Fitting a nanobody to the helical surface of a TipAS domain

A helical surface that mixes greasy side chains with amides and charges poses a double problem: a binder has to cover the hydrocarbon without burying polar groups that lack partners. This site, on the TipAS antibiotic-recognition domain-containing protein from a Phycisphaerae bacterium, presented that mixture. Every structure and outcome here is a computed prediction, and none was checked in the laboratory.

Target sequence: MTWDKIQQVQLDVETATKDNAKNREKVANLAKAYHRCFNDEDGKRVLADLTARFVYNNDTSFSSTNVNYESAYHNGEAGVVKFLINQIQQAEIL

Starting nanobody: QVQLVESGGGLVQPGRSLRLSCAASGYSLNYYVIAWYRQAPGKQRELVASIIDDDNPLYADSVKGRFTISRDNGKNTVYLQMNSLKPEDTAVYYCNVYIYNYWGQGTQVTVSS

Residues are numbered sequentially along each chain, not by an antibody scheme. Each trial edited the parent sequence, meaning the best design so far, and edits were carried forward only where stated.

Trial 1 made Y32K in CDR1 and L58I in CDR2, and predicted binding was stronger. Lys32 lay against target Tyr56 as the tyrosine had, plausibly using its hydrocarbon stem. Leu58 had touched target Gln89, Gln90 and Ile93, whereas Ile58, branched nearer the backbone, met Asn86 and Ile93. Either edit could have supplied the gain, and both entered the parent sequence.

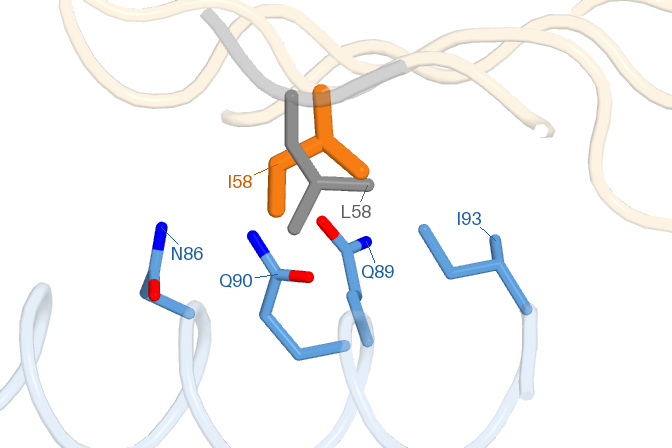
L58I beside target Asn86, Gln89, Gln90 and Ile93, with the old side chain gray, the new one orange and target residues blue. Here and below, any dashes link polar atoms that lie close in one sampled model; only those that persist from model to model count as bonds in the text.

Trial 2 combined Y31F, S50E and I52N and came out far behind in the prediction. Binder Tyr31 had only grazed the target, but in CDR2, Ser50 had hydrogen-bonded to target Gln89 and Ile52 had rested on target Lys82, Ile85 and Asn86. The variant could not be placed reliably, so its contacts were unknown. A longer, charged residue at 50 and a polar one at 52 may have suited this patch poorly.

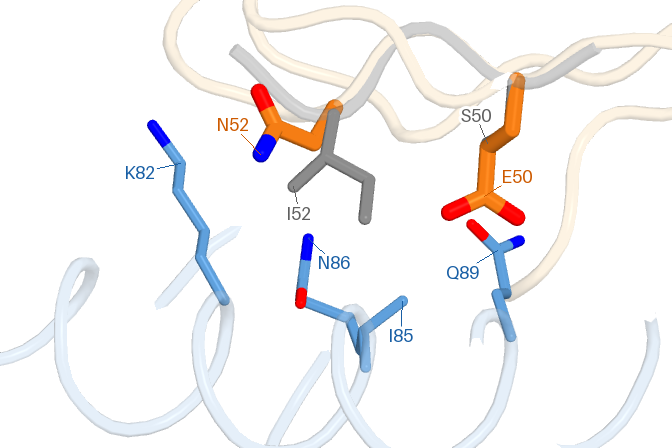
I52N and S50E, overlaid on the parent's pose, near target Lys82, Ile85, Asn86 and Gln89.

With I52K and D53S in trial 3, predicted binding was much weaker. Binder Asp53 had formed a salt bridge with target Lys82, which binder Ile52 also touched. No dependable pose emerged, but removing the acid and adding a positive charge next door could have turned attraction into repulsion.

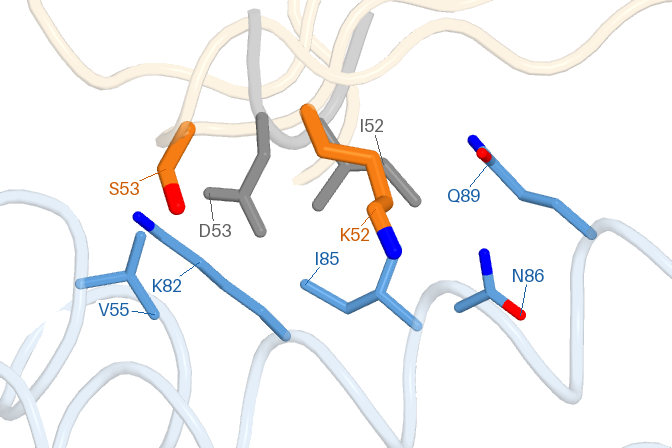
I52K and D53S, overlaid on the parent's pose, near target Lys82, Ile85 and Asn86.

Trial 4 introduced V33H, I52V and Y100W, and the design fell far behind in the prediction. In CDR1, Val33 had touched target Ile85 and made a backbone hydrogen bond with target Tyr56, against which CDR3's Tyr100 also lay. The new arrangement was uncertain. Histidine and tryptophan may have crowded that region, while valine at 52 offered less hydrocarbon for packing.

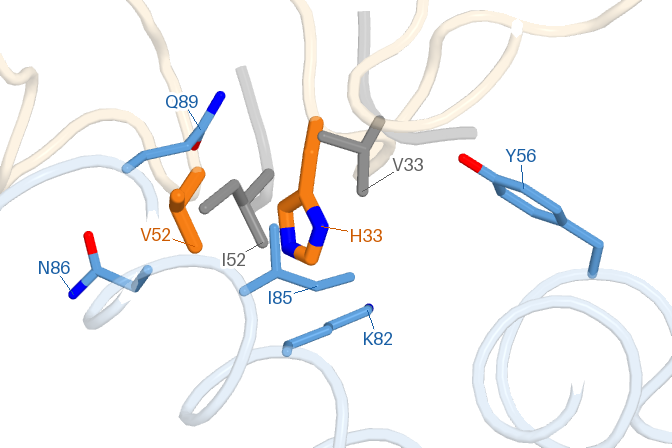
I52V and V33H with target Tyr56, Lys82, Ile85 and Asn86.

I52T, I58V and I99F, in trial 5, made predicted binding much weaker. All three isoleucines had contacted the target, with CDR3's Ile99 sitting on target Leu47, Ala48 and Thr51. The modelled complex was too doubtful to interpret, but trimming two side chains and enlarging the third could have left gaps in one place and crowding in another.

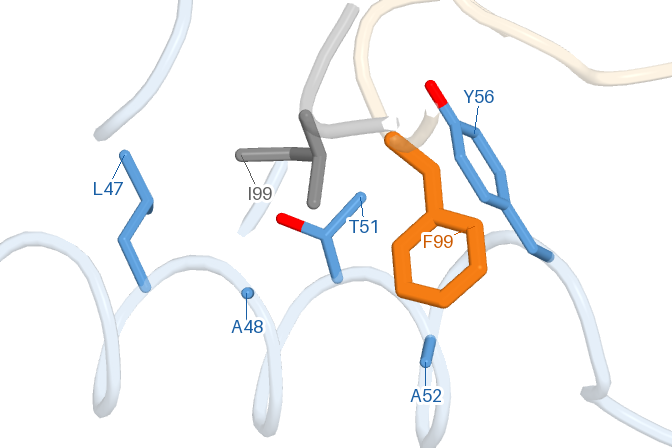
I99F, overlaid on the parent's pose, near target Leu47, Ala48 and Thr51.

Trial 6 paired D53W with Y98W and finished far behind in the prediction. CDR3's Tyr98 had reached across target Leu47, Ile85 and Gln89, with a backbone hydrogen bond to target Tyr56. The variant found no convincing position. Tryptophan at 53 could not keep the salt bridge to target Lys82, and at 98 its shape may have fitted poorly.

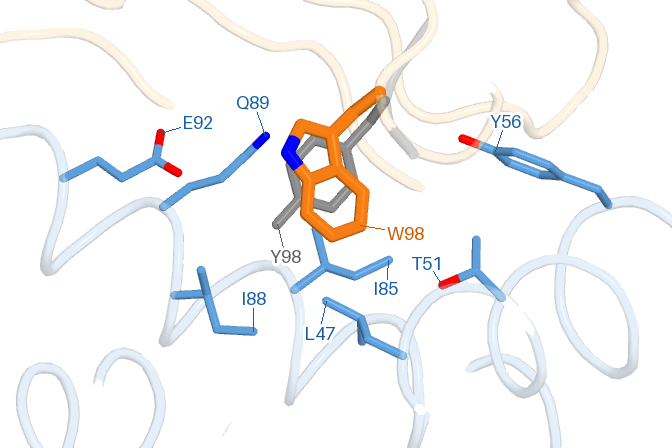
Y98W, overlaid on the parent's pose, among target Leu47, Tyr56, Ile85 and Gln89.

For K32R, S50M and I58V in trial 7, predicted binding was again much weaker. The new contacts could not be trusted. Arginine preserved the charge beside target Tyr56, but methionine lacked the hydroxyl that had suited target Gln89, and valine had less reach toward target Ile93.

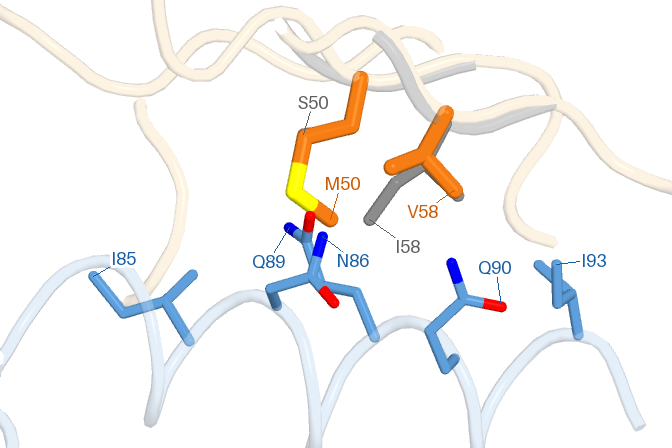
I58V and S50M, overlaid on the parent's pose, near target Asn86, Gln89 and Ile93.

Trial 8, with V33A, S50T and Y59F, came out far behind in the prediction. Binder Tyr59 had merely brushed target Ile93. Alanine at 33 offered less to cover target Ile85, and threonine's extra methyl might have misdirected the hydroxyl facing target Gln89. Without a reliable pose these remained guesses, but even conservative edits were costly together.

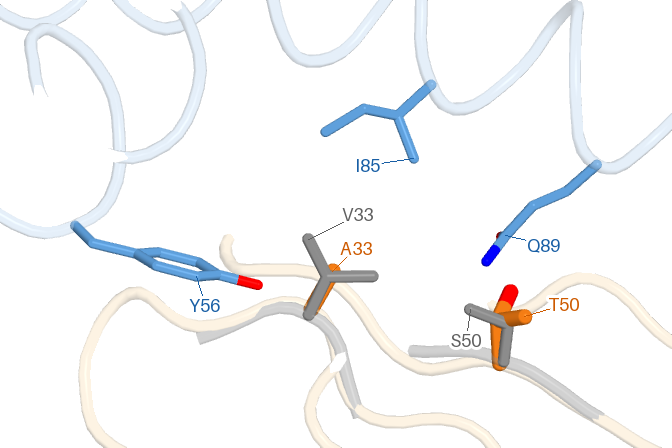
V33A and S50T, overlaid on the parent's pose, near target Tyr56, Ile85 and Gln89.

In trial 9, the CDR3 edits I99L and Y100L gave much weaker predicted binding. The old pair had covered target Leu47, Ala48, Thr51 and Tyr56, and where the leucines would sit was unclear. Since both were hydrophobic, the loss suggested that shape or aromatic character mattered as well as greasiness.

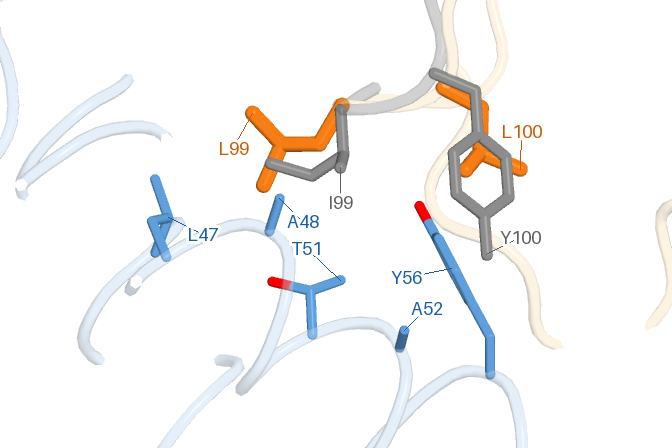
I99L and Y100L with target Leu47, Ala48, Thr51 and Tyr56.

Trial 10 changed CDR1 with Y27I, V33L and A35S, and the prediction put it far behind. Binder Tyr27 had scarcely reached target Tyr56, and binder Ala35 had no consistent contact. The longer leucine at 33 may have fitted badly against target Ile85, or the other edits may have disturbed the loop. The structure was too uncertain to decide.

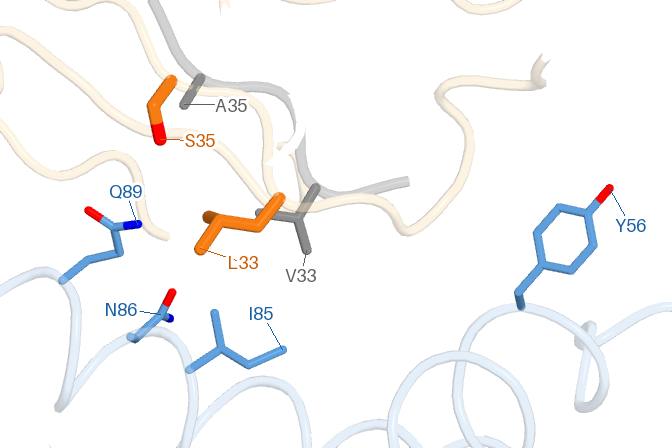
V33L and A35S with target Tyr56, Ile85, Asn86 and Gln89.

After K32V and Y100Q in trial 11, predicted binding was weaker. Both new residues still touched target Tyr56, and binder Tyr98 gained a hydrogen bond to target Glu92, so the contacts alone did not explain the decline. Perhaps the replacements covered the target's ring less well.

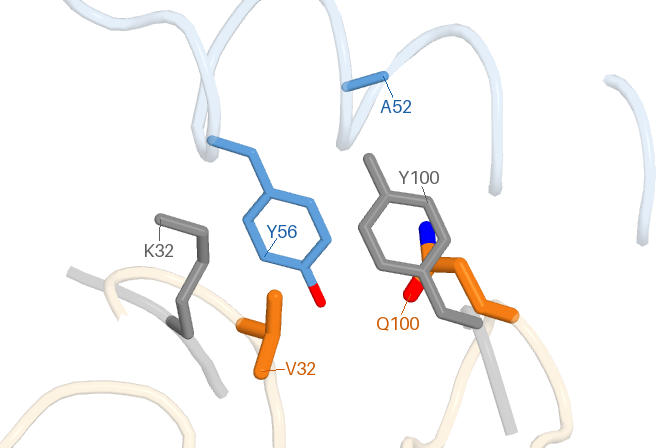
Y100Q and K32V with target Ala52 and Tyr56.

Trial 12 brought V33W and Y100M, which left the design far behind in the prediction. Both positions had engaged target Tyr56, and no trustworthy arrangement replaced the old one. Tryptophan may have been too large for valine's place beside target Ile85, while methionine gave up a flat ring at 100.

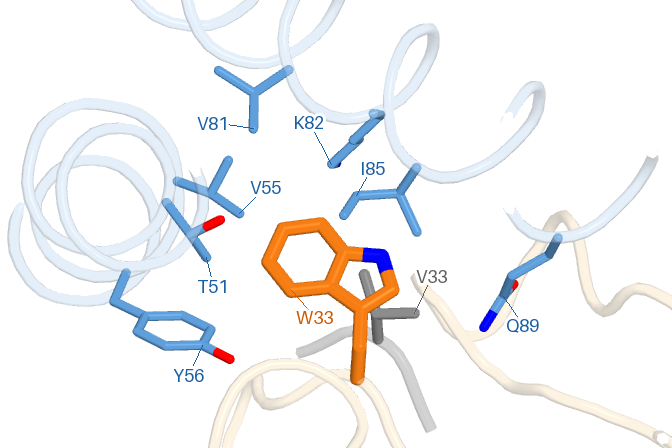
V33W among target Val55, Tyr56, Lys82 and Ile85.

With S50L and I52Y in trial 13, predicted binding became much weaker. Leucine's side chain could not reproduce serine's hydrogen bond to target Gln89, and tyrosine added bulk where isoleucine had met target Lys82, Ile85 and Asn86. Either might explain why the variant had no well-defined placement.

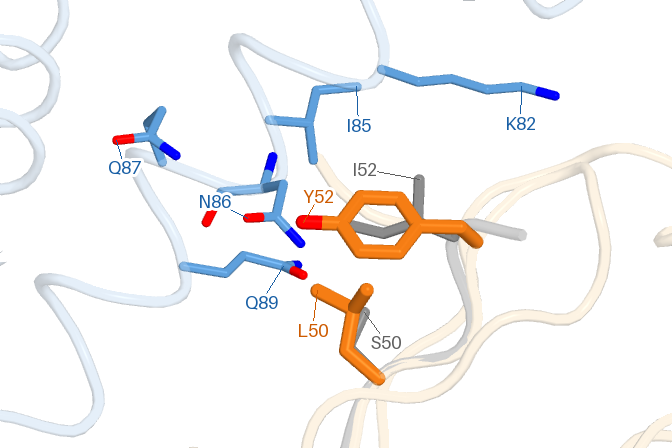
I52Y and S50L, overlaid on the parent's pose, near target Lys82, Ile85, Asn86 and Gln89.

Trial 14 paired D54E with I99P and came out ahead in the prediction. Neither acid at CDR2 position 54 held a lasting contact, while Pro99 covered target Leu47, Ala48 and Thr51 just as isoleucine had. Proline restricts the backbone and may have steadied CDR3, although the unchanged contacts could not show which edit helped. Both joined the parent sequence.

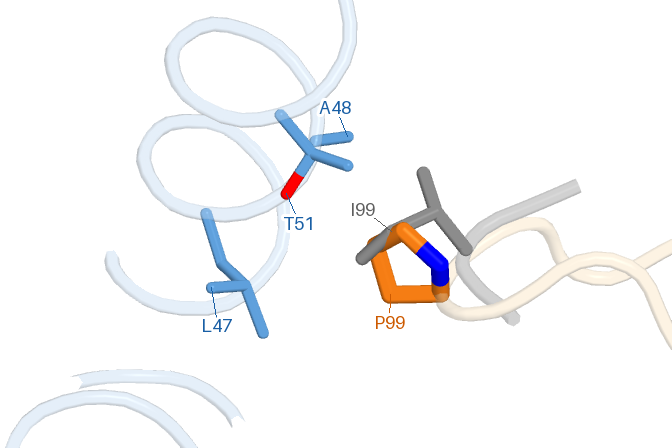
I99P with target Leu47, Ala48 and Thr51.

V97F and Y98I, in trial 15, made predicted binding much weaker. Binder Val97 had leaned on target Tyr56, and binder Tyr98 had spanned target Leu47, Ile85 and Gln89. The new geometry was unresolved, but a ring at 97 may have crowded the site, and isoleucine at 98 lacked tyrosine's reach.

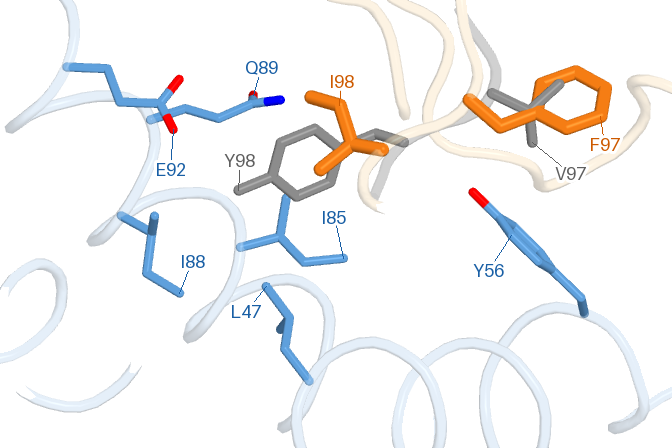
Y98I and V97F, overlaid on the parent's pose, near target Leu47, Tyr56, Ile85 and Gln89.

Trial 16 combined Y98I with P99N and also landed far behind in the prediction. It lost the same ring and put a flexible, polar residue where proline had met target Leu47 and Ala48. No credible pose resulted. The repeated loss cast suspicion on Y98I, though that edit was never tried alone.

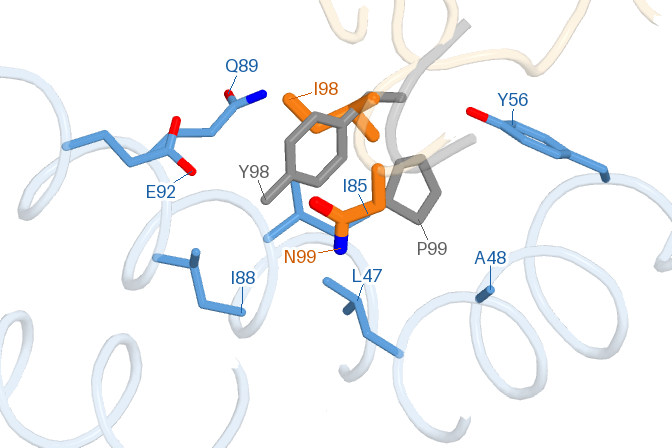
Y98I and P99N, overlaid on the parent's pose, near target Leu47, Ala48, Ile85 and Gln89.

With Y31D, P57K and N101D in trial 17, predicted binding was stronger. Asp31 in CDR1 only skimmed target Val55 and Tyr56, like the tyrosine before it. Positions 57 in CDR2 and 101 in CDR3 had no persistent contact before or after. Elsewhere, the salt bridge from binder Asp53 to target Lys82, seen earlier but absent from the immediate parent, returned. The benefit may have been indirect, through charge or loop shape, and all three edits entered the parent sequence.

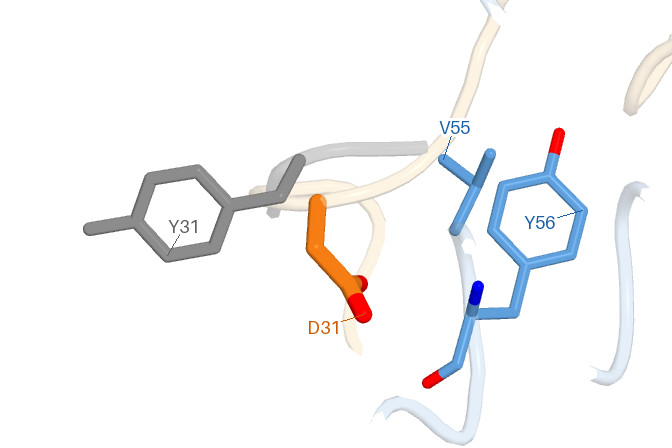
Y31D with target Val55 and Tyr56.

Trial 18 applied I58L and P99I, restoring two starting residues, and came out behind in the prediction. Ile58 by then touched target Gln89, Gln90 and Ile93, and leucine kept these and added Asn86. Ile99 kept proline's partners, but neighboring Tyr98 lost the hydrogen bond to target Glu92 present in the parent. The result supported Ile58 and Pro99 as a pair and showed that an added contact need not mean a better design.

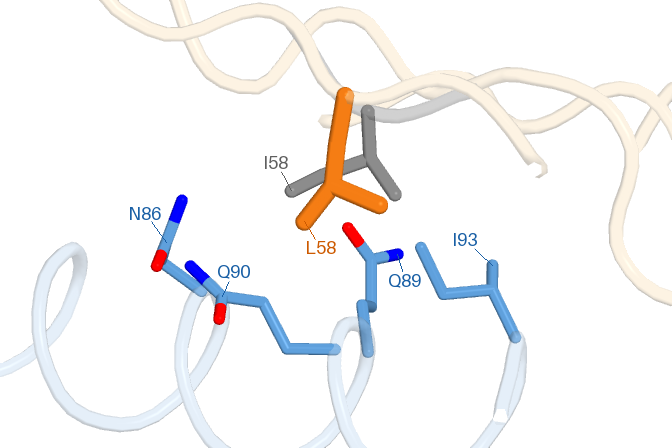
I58L with target Asn86, Gln89, Gln90 and Ile93.

The best design was therefore that of trial 17, carrying Y31D, Y32K, D54E, P57K, L58I, I99P and N101D. It came out far ahead of the start in the prediction, with moderate confidence in its modelled interface.

Final nanobody: QVQLVESGGGLVQPGRSLRLSCAASGYSLNDKVIAWYRQAPGKQRELVASIIDEDNKIYADSVKGRFTISRDNGKNTVYLQMNSLKPEDTAVYYCNVYPYDYWGQGTQVTVSS

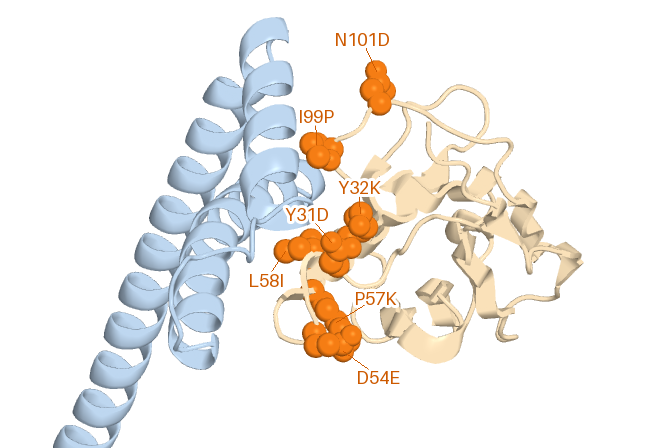
The final complex, with the target pale blue, the binder pale orange and side chains that differ from the start as orange spheres.

Overall, the predictions favored closely fitted hydrophobic side chains on the binder: Val33 and Ile52 on target Ile85, Pro99 on target Leu47, Ala48 and Thr51, and Ile58 with framework Leu47 and Ala60 around target Ile93. Binder Tyr98 supplied a ring spanning the site, while Lys32, Val97 and Tyr100 surrounded target Tyr56. Polar binder residues answered the target's polar groups, with Ser50 paired to Gln89, Asp53 to Lys82, Asn56 to Asn86, and Tyr37 and Tyr98 to Glu92.

Every variant that altered binder position 33, 50, 52 or 98 fell far behind, and every one that replaced Tyr100 lost ground, although grouped edits left individual blame uncertain. The predictions thus favored avoiding changes of size, shape or polarity in that core, and placing new charges mainly at its edges.